# Substitutions in an antibody against a STAS domain-containing protein

The target is a STAS domain-containing protein from Micromonosporaceae: MRSSVLEVSTSPDGSVVIHPHGSVGPDRAVELQQLIVHTVRRVRPLRLIVDLADVHDLDPINLGSVAAACDLGDDHQVAVFLDNPNGSLARRLTAAGVPTQRVRVQ

The starting Fv, with heavy (HC) and light (LC) chains each numbered sequentially: VH: QVQLVQSGAEVKKPGASVKVSCKAFGYTFTSHFIHWVRQAPGQGLEWVGWINPNNGGTNYAQKFQGRVTMTRDTSISTAYMELSRLRSDDTAVYYCARFELLKFRLGIWGQGTMVTVSS VL: DIQMTQSPSSVSASVGDRVTIACRASESIEYSLNWYQQRPGKAPQLLIYAASYLHSGVPSRFSGSGSGTDFTLTINSLQPEDFATYYCQQVFDLPFTFGGGTKLEIK

Predicted structure:
Amino acid sequence: MRSSVLEVSTSPDGSVVIHPHGSVGPDRAVELQQLIVHTVRRVRPLRLIVDLADVHDLDPINLGSVAAACDLGDDHQVAVFLDNPNGSLARRLTAAGVPTQRVRVQ
Amino acid sequence: QVQLVQSGAEVKKPGASVKVSCKAFGYTFTSHFIHWVRQAPGQGLEWVGWINPNNGGTNYAQKFQGRVTMTRDTSISTAYMELSRLRSDDTAVYYCARFELLKFRLGIWGQGTMVTVSS
Amino acid sequence: DIQMTQSPSSVSASVGDRVTIACRASESIEYSLNWYQQRPGKAPQLLIYAASYLHSGVPSRFSGSGSGTDFTLTINSLQPEDFATYYCQQVFDLPFTFGGGTKLEIK
């Protein structure tokens, strides 16, 4: 399991969950992007969940990586969901073009 | 080399429609949204909307709802913007630009298409 | 809609000067601000994204700063080729609005 900033786990149904915490700034951009890409291209779970419940701020570079995960997953048969964004973050994900069915409240 | 090449200048009368094309080169056309931005003579930049070339989904600024239609033809890597019921204040240069989601920016711009609406 | 206000609307400066251009958002956009340069008769070109990151090939005399509602673009040691109009754009929420522009004239 990674440090407290970007936690990764596997749920009982085999989904991979990426769980960022707090203010995710550009210093995390390479790590987050590599984690998403590795999960989608190499691990290839049936489902990747990015759990945003504990994210208060997400800079536009990291927002872009999270938003891009949905299309990347479609290309590799990984269903990607973006869970529990706050209201502002949900609007920003929609503004980036993420389909509403990919954004969930769990 | 990544570039966007737009169709040539248009002169239209009020009430007509115009359709501007934007052909993409040097990258996978369906991998990036295309945004459209216009600029009236001597004025600033105004965001018109975007199209997702992968699925054809669009979003338009409220000002243009009902008059603008954005489409694409993936077989020729080309995006289109059509503006109907033209009026003189639609006179502008219309730009297409590629949105780079990973850095959240408009990094590549077409050369612009001048659309002139006059009686 | 989020309104973006640029100031000043124009500025005249000499080669070698330090020039600062301000951009203010009507509500917080966090770091979701991009800067563009537009030379007369040309398409805009990206300078800065995410408030402070230089686009590839942009000279280091350009810098951006700010967050929330208040942002600045700074040109250190102004060069003759910097004559252009500069625009900020918020990319926080739709529609992705631009500032009104700042025209930089070189004396």

None of these antibodies has been made or assayed; all structures and binding effects are predictions.

## Mutant 1: LC serine 32 to threonine, LC phenylalanine 96 to isoleucine

With the starting antibody as the template, what do these branched side chains do?

Result: They are expected to hurt badly. In the template, LC Ser32 hydrogen-bonds to target Arg92 and LC Phe96 rests on target Ala95. The mutant cannot be placed reliably, and neither substitution can be blamed alone.

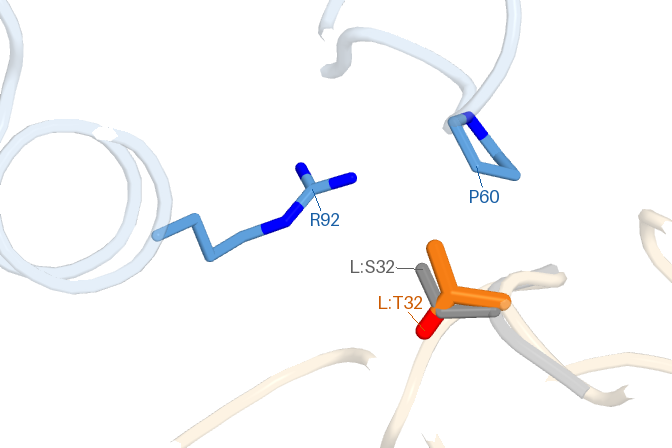
LC serine 32 (gray) to threonine (orange), overlaid on the template's pose beside target Pro60 and Arg92 (blue). In every panel, a dashed line is a polar contact in that particular model; only those that persist from model to model count as bonds in the text.

## Mutant 2: HC phenylalanine 33 to leucine, LC aspartate 93 to valine

What happens when a ring and a charge become aliphatic?

Result: The pair is expected to help and becomes the template. HC Leu33 keeps the CDR-H1 contact with target Gly97. In CDR-L3, packing replaces the salt bridge to target Arg91, while LC Ser32 loses its hydrogen bond. These contacts do not explain the gain.

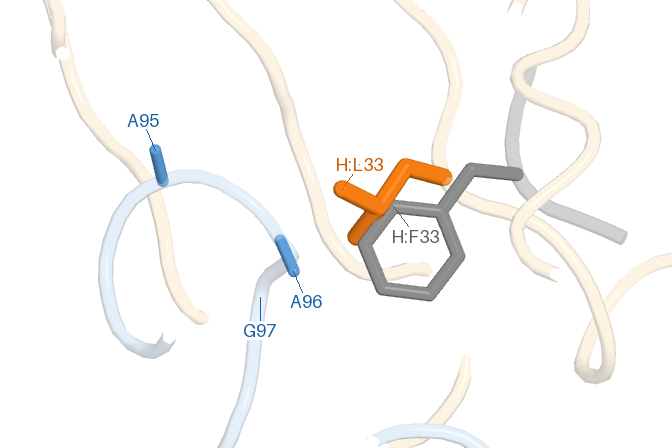
HC phenylalanine 33 to leucine, with target Ala95, Ala96 and Gly97.

## Mutant 3: HC leucine 101 to glutamine

How does an amide fare here in CDR-H3?

Result: By the model, binding is far less likely. Leucine covers target Gly64, Ala67 and Ala68, whereas the mutant finds no dependable binding position. This nonpolar helix face probably compensates poorly for stripping water from an amide.

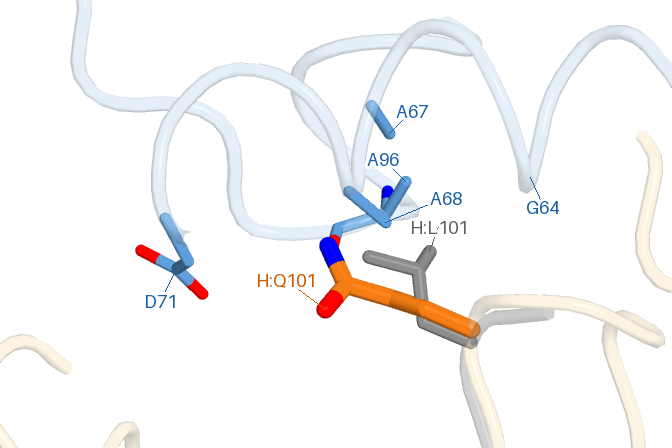
HC leucine 101 to glutamine, with target Gly64, Ala67 and Ala68.

## Mutant 4: HC leucine 102 to proline

What does proline do one position along?

Result: It is expected to hurt greatly. Packing shifts from target Ala68 to Gly64 and Ser65. Despite new contacts elsewhere, HC Phe104 leaves target Pro60 and LC Tyr53 leaves target Ile61. Proline's constrained backbone may reshape CDR-H3.

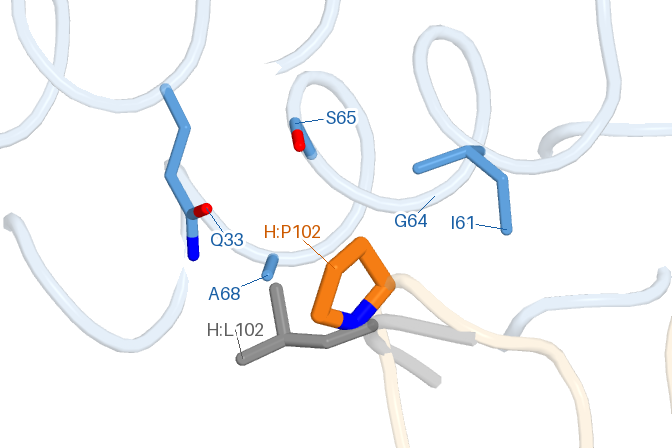
HC leucine 102 to proline, with target Gly64, Ser65 and Ala68.

## Mutant 5: HC leucine 33 to methionine, HC phenylalanine 99 to tyrosine

How do a flexible thioether and an added hydroxyl combine?

Result: This mutant is much less likely to bind, by the model. In the template, HC Leu33 lies against target Gly97 and HC Phe99 grazes target Ala96. No trustworthy complex emerges, so the cause is unclear.

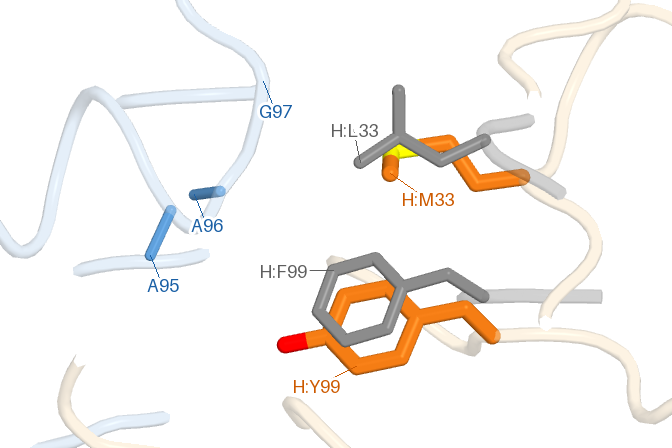
HC leucine 33 to methionine and phenylalanine 99 to tyrosine, with target Ala96 and Gly97.

## Mutant 6: HC asparagine 54 to arginine

What does a long, positive side chain do in CDR-H2?

Result: Arginine is expected to help, and it joins the template. Asparagine has no lasting contact, but arginine lies along target Asp71 and forms salt bridges with it and target Asp75. Its reach and charge appear to suit this acidic patch.

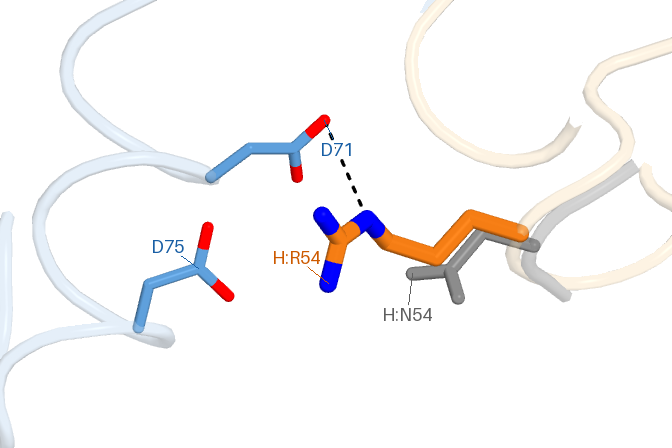
HC asparagine 54 to arginine, with target Asp71 and Asp75.

## Mutant 7: HC leucine 101 to glutamine

How does glutamine fare with HC Arg54 present?

Result: It is again expected to hurt, though less severely. Glutamine touches target Ala68 and hydrogen-bonds to the backbone of target Ala96, but gives up packing on target Gly64, Ala67 and Ala96. The bond apparently cannot repay that loss.

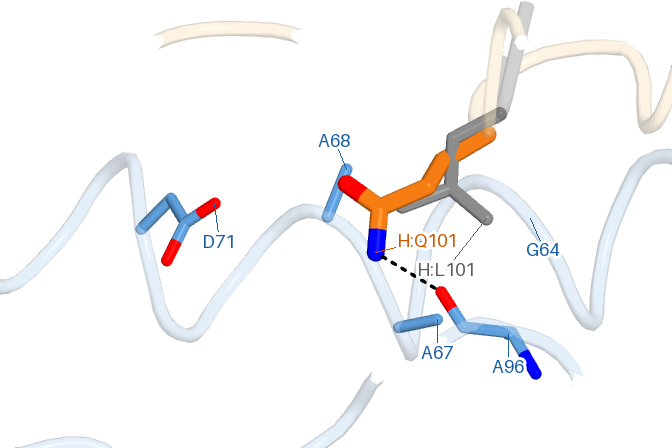
HC leucine 101 to glutamine, with target Gly64, Ala67, Ala68 and Ala96.

## Mutant 8: HC leucine 101 to glutamine, LC phenylalanine 92 to tyrosine

What if a CDR-L3 hydroxyl accompanies that glutamine?

Result: Binding becomes far less likely, by the model. HC Gln101 makes the same trade as before. LC Tyr92 stays against target Arg92 and adds a hydrogen bond to target Ser88. Lost leucine packing probably contributes, but the contacts leave the steeper drop unexplained.

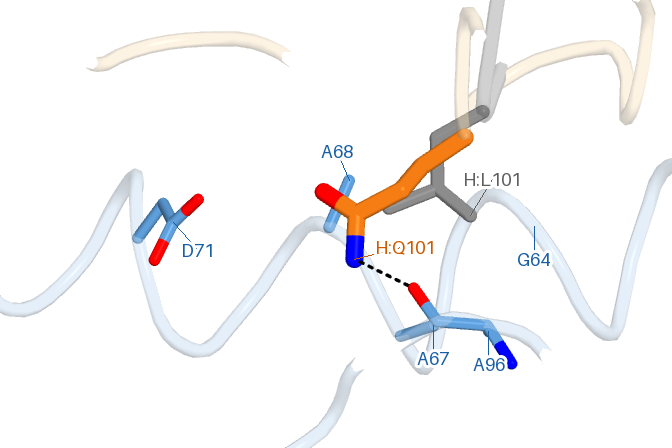
HC leucine 101 to glutamine, with target Ala67, Ala68 and Ala96.

## Mutant 9: HC phenylalanine 104 to tryptophan

What follows from enlarging this CDR-H3 ring?

Result: Tryptophan is expected to hurt a great deal. Both rings contact target Pro60, Leu63, Gly64 and Ala96. Elsewhere, some packing is gained, but LC Tyr53 loses target Ile61. The bulk may shift the interface, although the contacts give no clear cause.

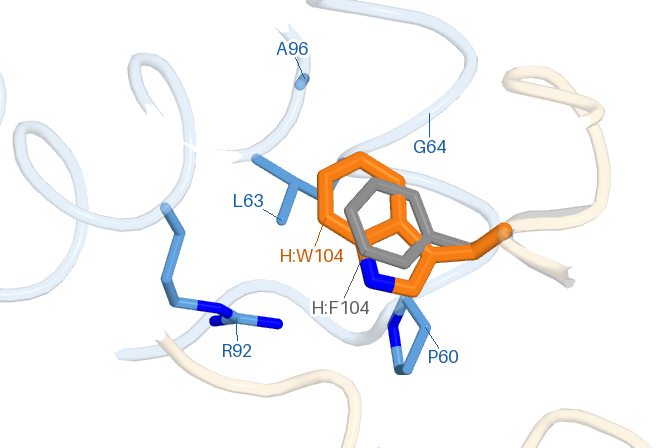
HC phenylalanine 104 to tryptophan, with target Pro60, Leu63, Gly64 and Ala96.

## Mutant 10: HC arginine 54 to phenylalanine, LC phenylalanine 96 to tryptophan

How does more aromatic surface in both chains affect binding?

Result: The model makes it far less likely and gives no reliable arrangement. Phenylalanine cannot form arginine's salt bridges with target Asp71 and Asp75, and tryptophan might crowd target Ala95, where LC Phe96 sits. Their effects cannot be separated here.

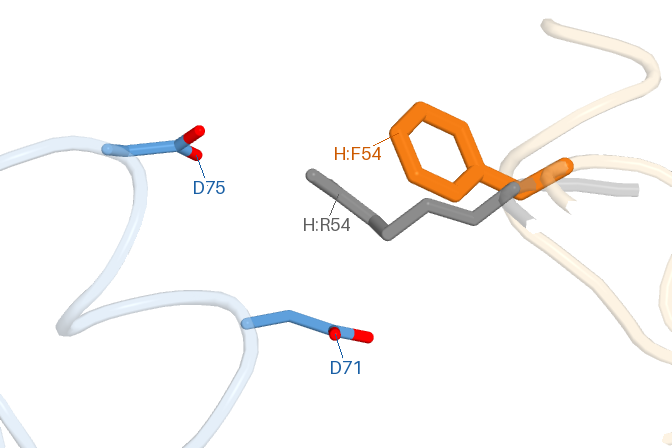
HC arginine 54 to phenylalanine, with target Asp71 and Asp75.

## Mutant 11: HC tryptophan 50 to leucine

What does a smaller hydrophobic residue do here in CDR-H2?

Result: It is expected to hurt. Tryptophan covers target Gly97 and hydrogen-bonds to the backbone of target Ala95. Leucine has no side-chain donor and only brushes that alanine, which plausibly explains the decline.

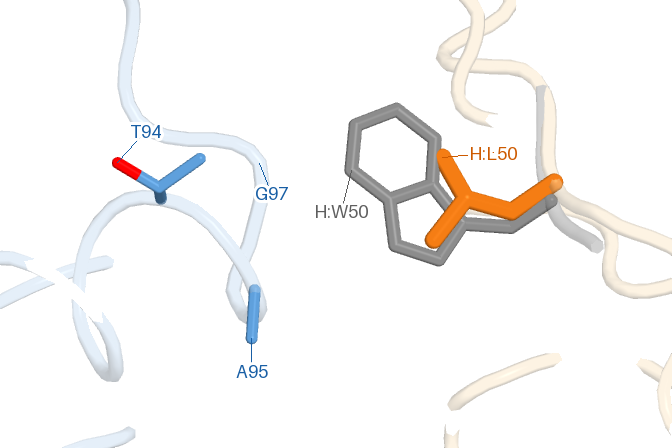
HC tryptophan 50 to leucine, with target Ala95 and Gly97.

## Mutant 12: HC arginine 54 to tyrosine

How does a neutral hydrogen-bond donor compare with arginine?

Result: By the model, the mutant is much less likely to bind. The salt bridges to target Asp71 and Asp75 vanish, and tyrosine finds no stable partner. A hydroxyl seems a poor replacement for charge.

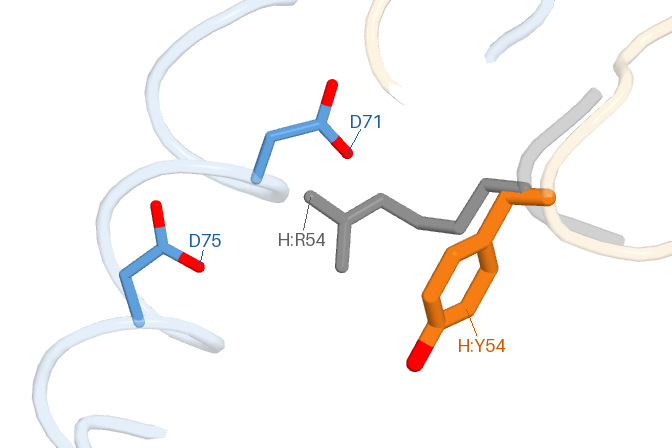
HC arginine 54 to tyrosine, with target Asp71 and Asp75.

## Mutant 13: HC arginine 54 to histidine

What about a weakly basic ring?

Result: Histidine is expected to hurt severely. Shorter and mostly uncharged at neutral pH, it holds neither target aspartate. This supports the inference that the position needs a long cation.

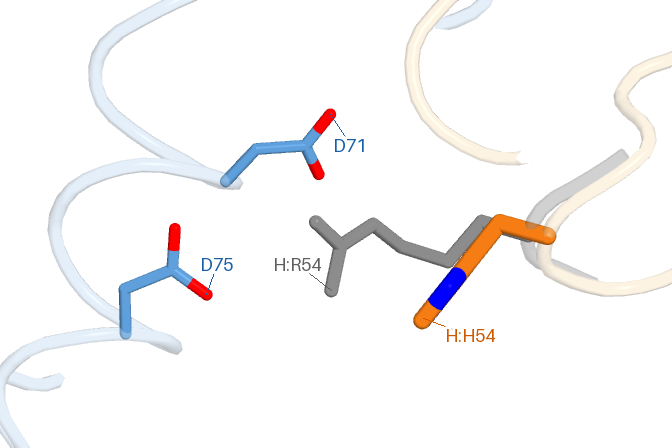
HC arginine 54 to histidine, with target Asp71 and Asp75.

## Mutant 14: LC phenylalanine 92 to tyrosine

What does this hydroxyl do alone?

Result: Predicted binding is essentially unchanged, and the template keeps phenylalanine. Either ring leans on target Arg92, and the hydrogen bond to target Ser88 does not recur. This points to glutamine, or the combination, as the liability in mutant 8.

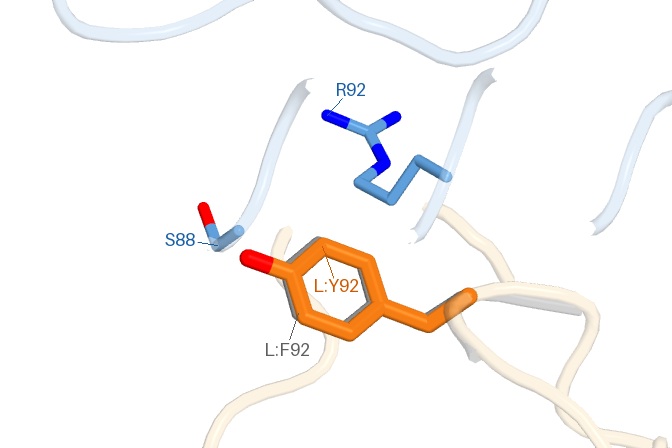
LC phenylalanine 92 to tyrosine, with target Ser88 and Arg92.

## Mutant 15: HC asparagine 52 to lysine

What does another positive charge near HC Arg54 do?

Result: Binding is more likely, by the model, and lysine enters the template. It preserves asparagine's hydrogen bond to the backbone of target Gly97 and adds a salt bridge to target Asp71. That seems to outweigh HC Leu33 losing its packing on target Gly97.

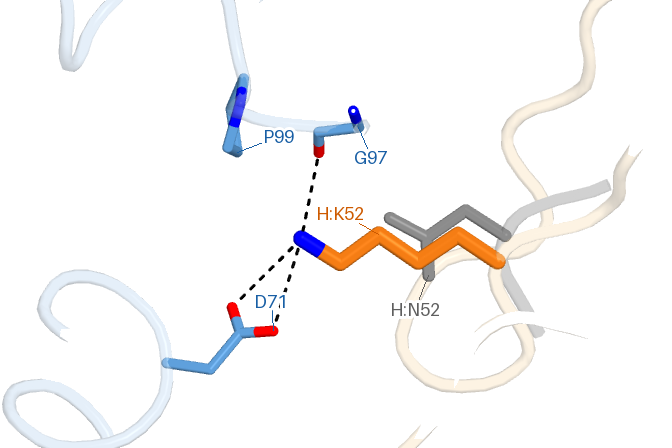
HC asparagine 52 to lysine, with target Asp71 and Gly97.

## Mutant 16: LC serine 32 to glycine

What happens without this small CDR-L1 side chain?

Result: Its removal is expected to hurt sharply. Serine only skims target Pro60 and Arg92, and glycine still skims the proline, so contacts explain little. Glycine may make the loop too flexible.

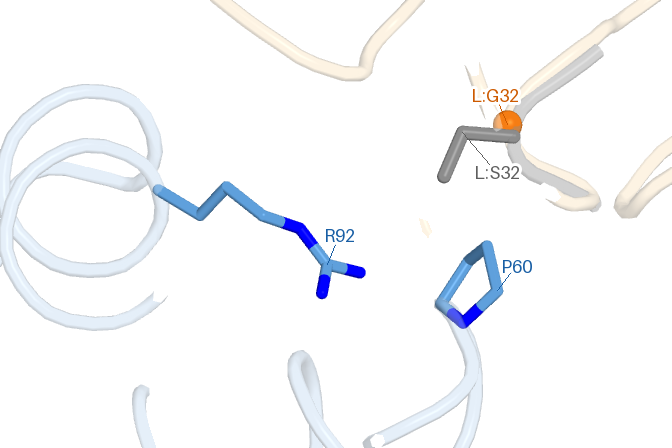
LC serine 32 to glycine, with target Pro60 and Arg92.

## Mutant 17: HC asparagine 55 to serine

How does a shorter polar residue fare here in CDR-H2?

Result: It is expected to be neutral, so the template stands. Asparagine has only a glancing contact with target Pro99 and serine has no consistent one, suggesting little is at stake.

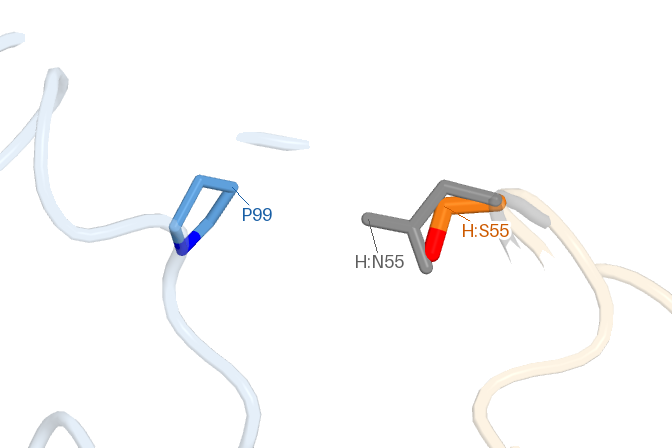
HC asparagine 55 to serine, with target Pro99.

## Mutant 18: HC leucine 102 to isoleucine, LC serine 32 to arginine

What comes of altered branching plus an added charge?

Result: Together they make binding far less likely, by the model. In the template, HC Leu102 lightly meets target Gln33, Gly64, Ser65 and Ala68, while LC Ser32 borders target Pro60 and Arg92. The new arginine might repel target Arg92, but without a credible complex the cause stays open.

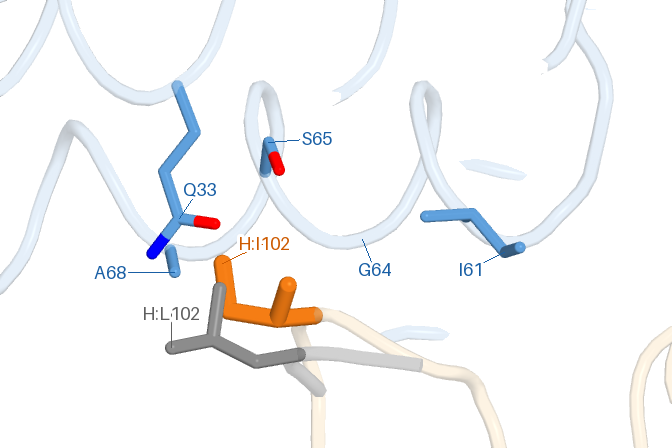
HC leucine 102 to isoleucine, overlaid on the template's pose beside target Gly64, Ser65 and Ala68.

## HC Leu33, Lys52 and Arg54 with LC Val93

The best design is mutant 15, which also carries the substitutions of mutants 2 and 6. Its interface is confidently modelled, and it is predicted to be far more likely to bind than the starting antibody.

Its sequence: VH: QVQLVQSGAEVKKPGASVKVSCKAFGYTFTSHLIHWVRQAPGQGLEWVGWIKPRNGGTNYAQKFQGRVTMTRDTSISTAYMELSRLRSDDTAVYYCARFELLKFRLGIWGQGTMVTVSS VL: DIQMTQSPSSVSASVGDRVTIACRASESIEYSLNWYQQRPGKAPQLLIYAASYLHSGVPSRFSGSGSGTDFTLTINSLQPEDFATYYCQQVFVLPFTFGGGTKLEIK

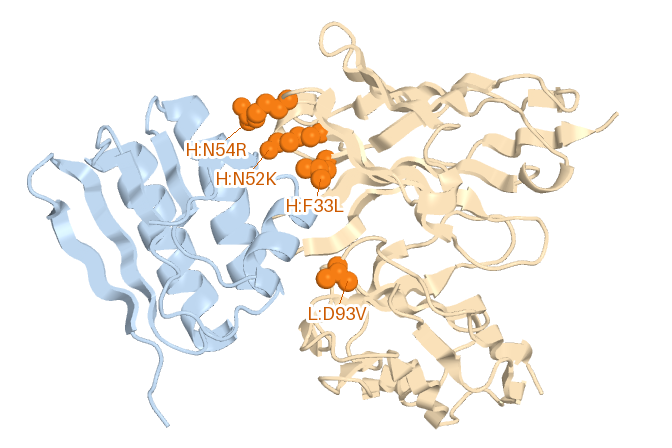
The final complex, with the target pale blue, the antibody pale orange and substituted side chains as orange spheres.

## What this target wants

The predictions favor long, positive side chains facing target Asp71 and Asp75: arginine at HC 54 and lysine at HC 52. On the nonpolar surface they favor leucine at HC 101, phenylalanine at HC 104 and tryptophan at HC 50, which also bonds to the target backbone.

The modelled light chain adds LC Tyr49, Ala50 and Tyr53 around target Ile61, and LC Leu94 and Phe96 on target Ala95, though none is varied alone. Either phenylalanine or tyrosine serves at LC 92, against target Arg92.

The predictions discourage aromatic residues at HC 54, glutamine at HC 101, proline at HC 102, a larger ring at HC 104 and leucine at HC 50. They also favor keeping LC Ser32, despite its faint contacts.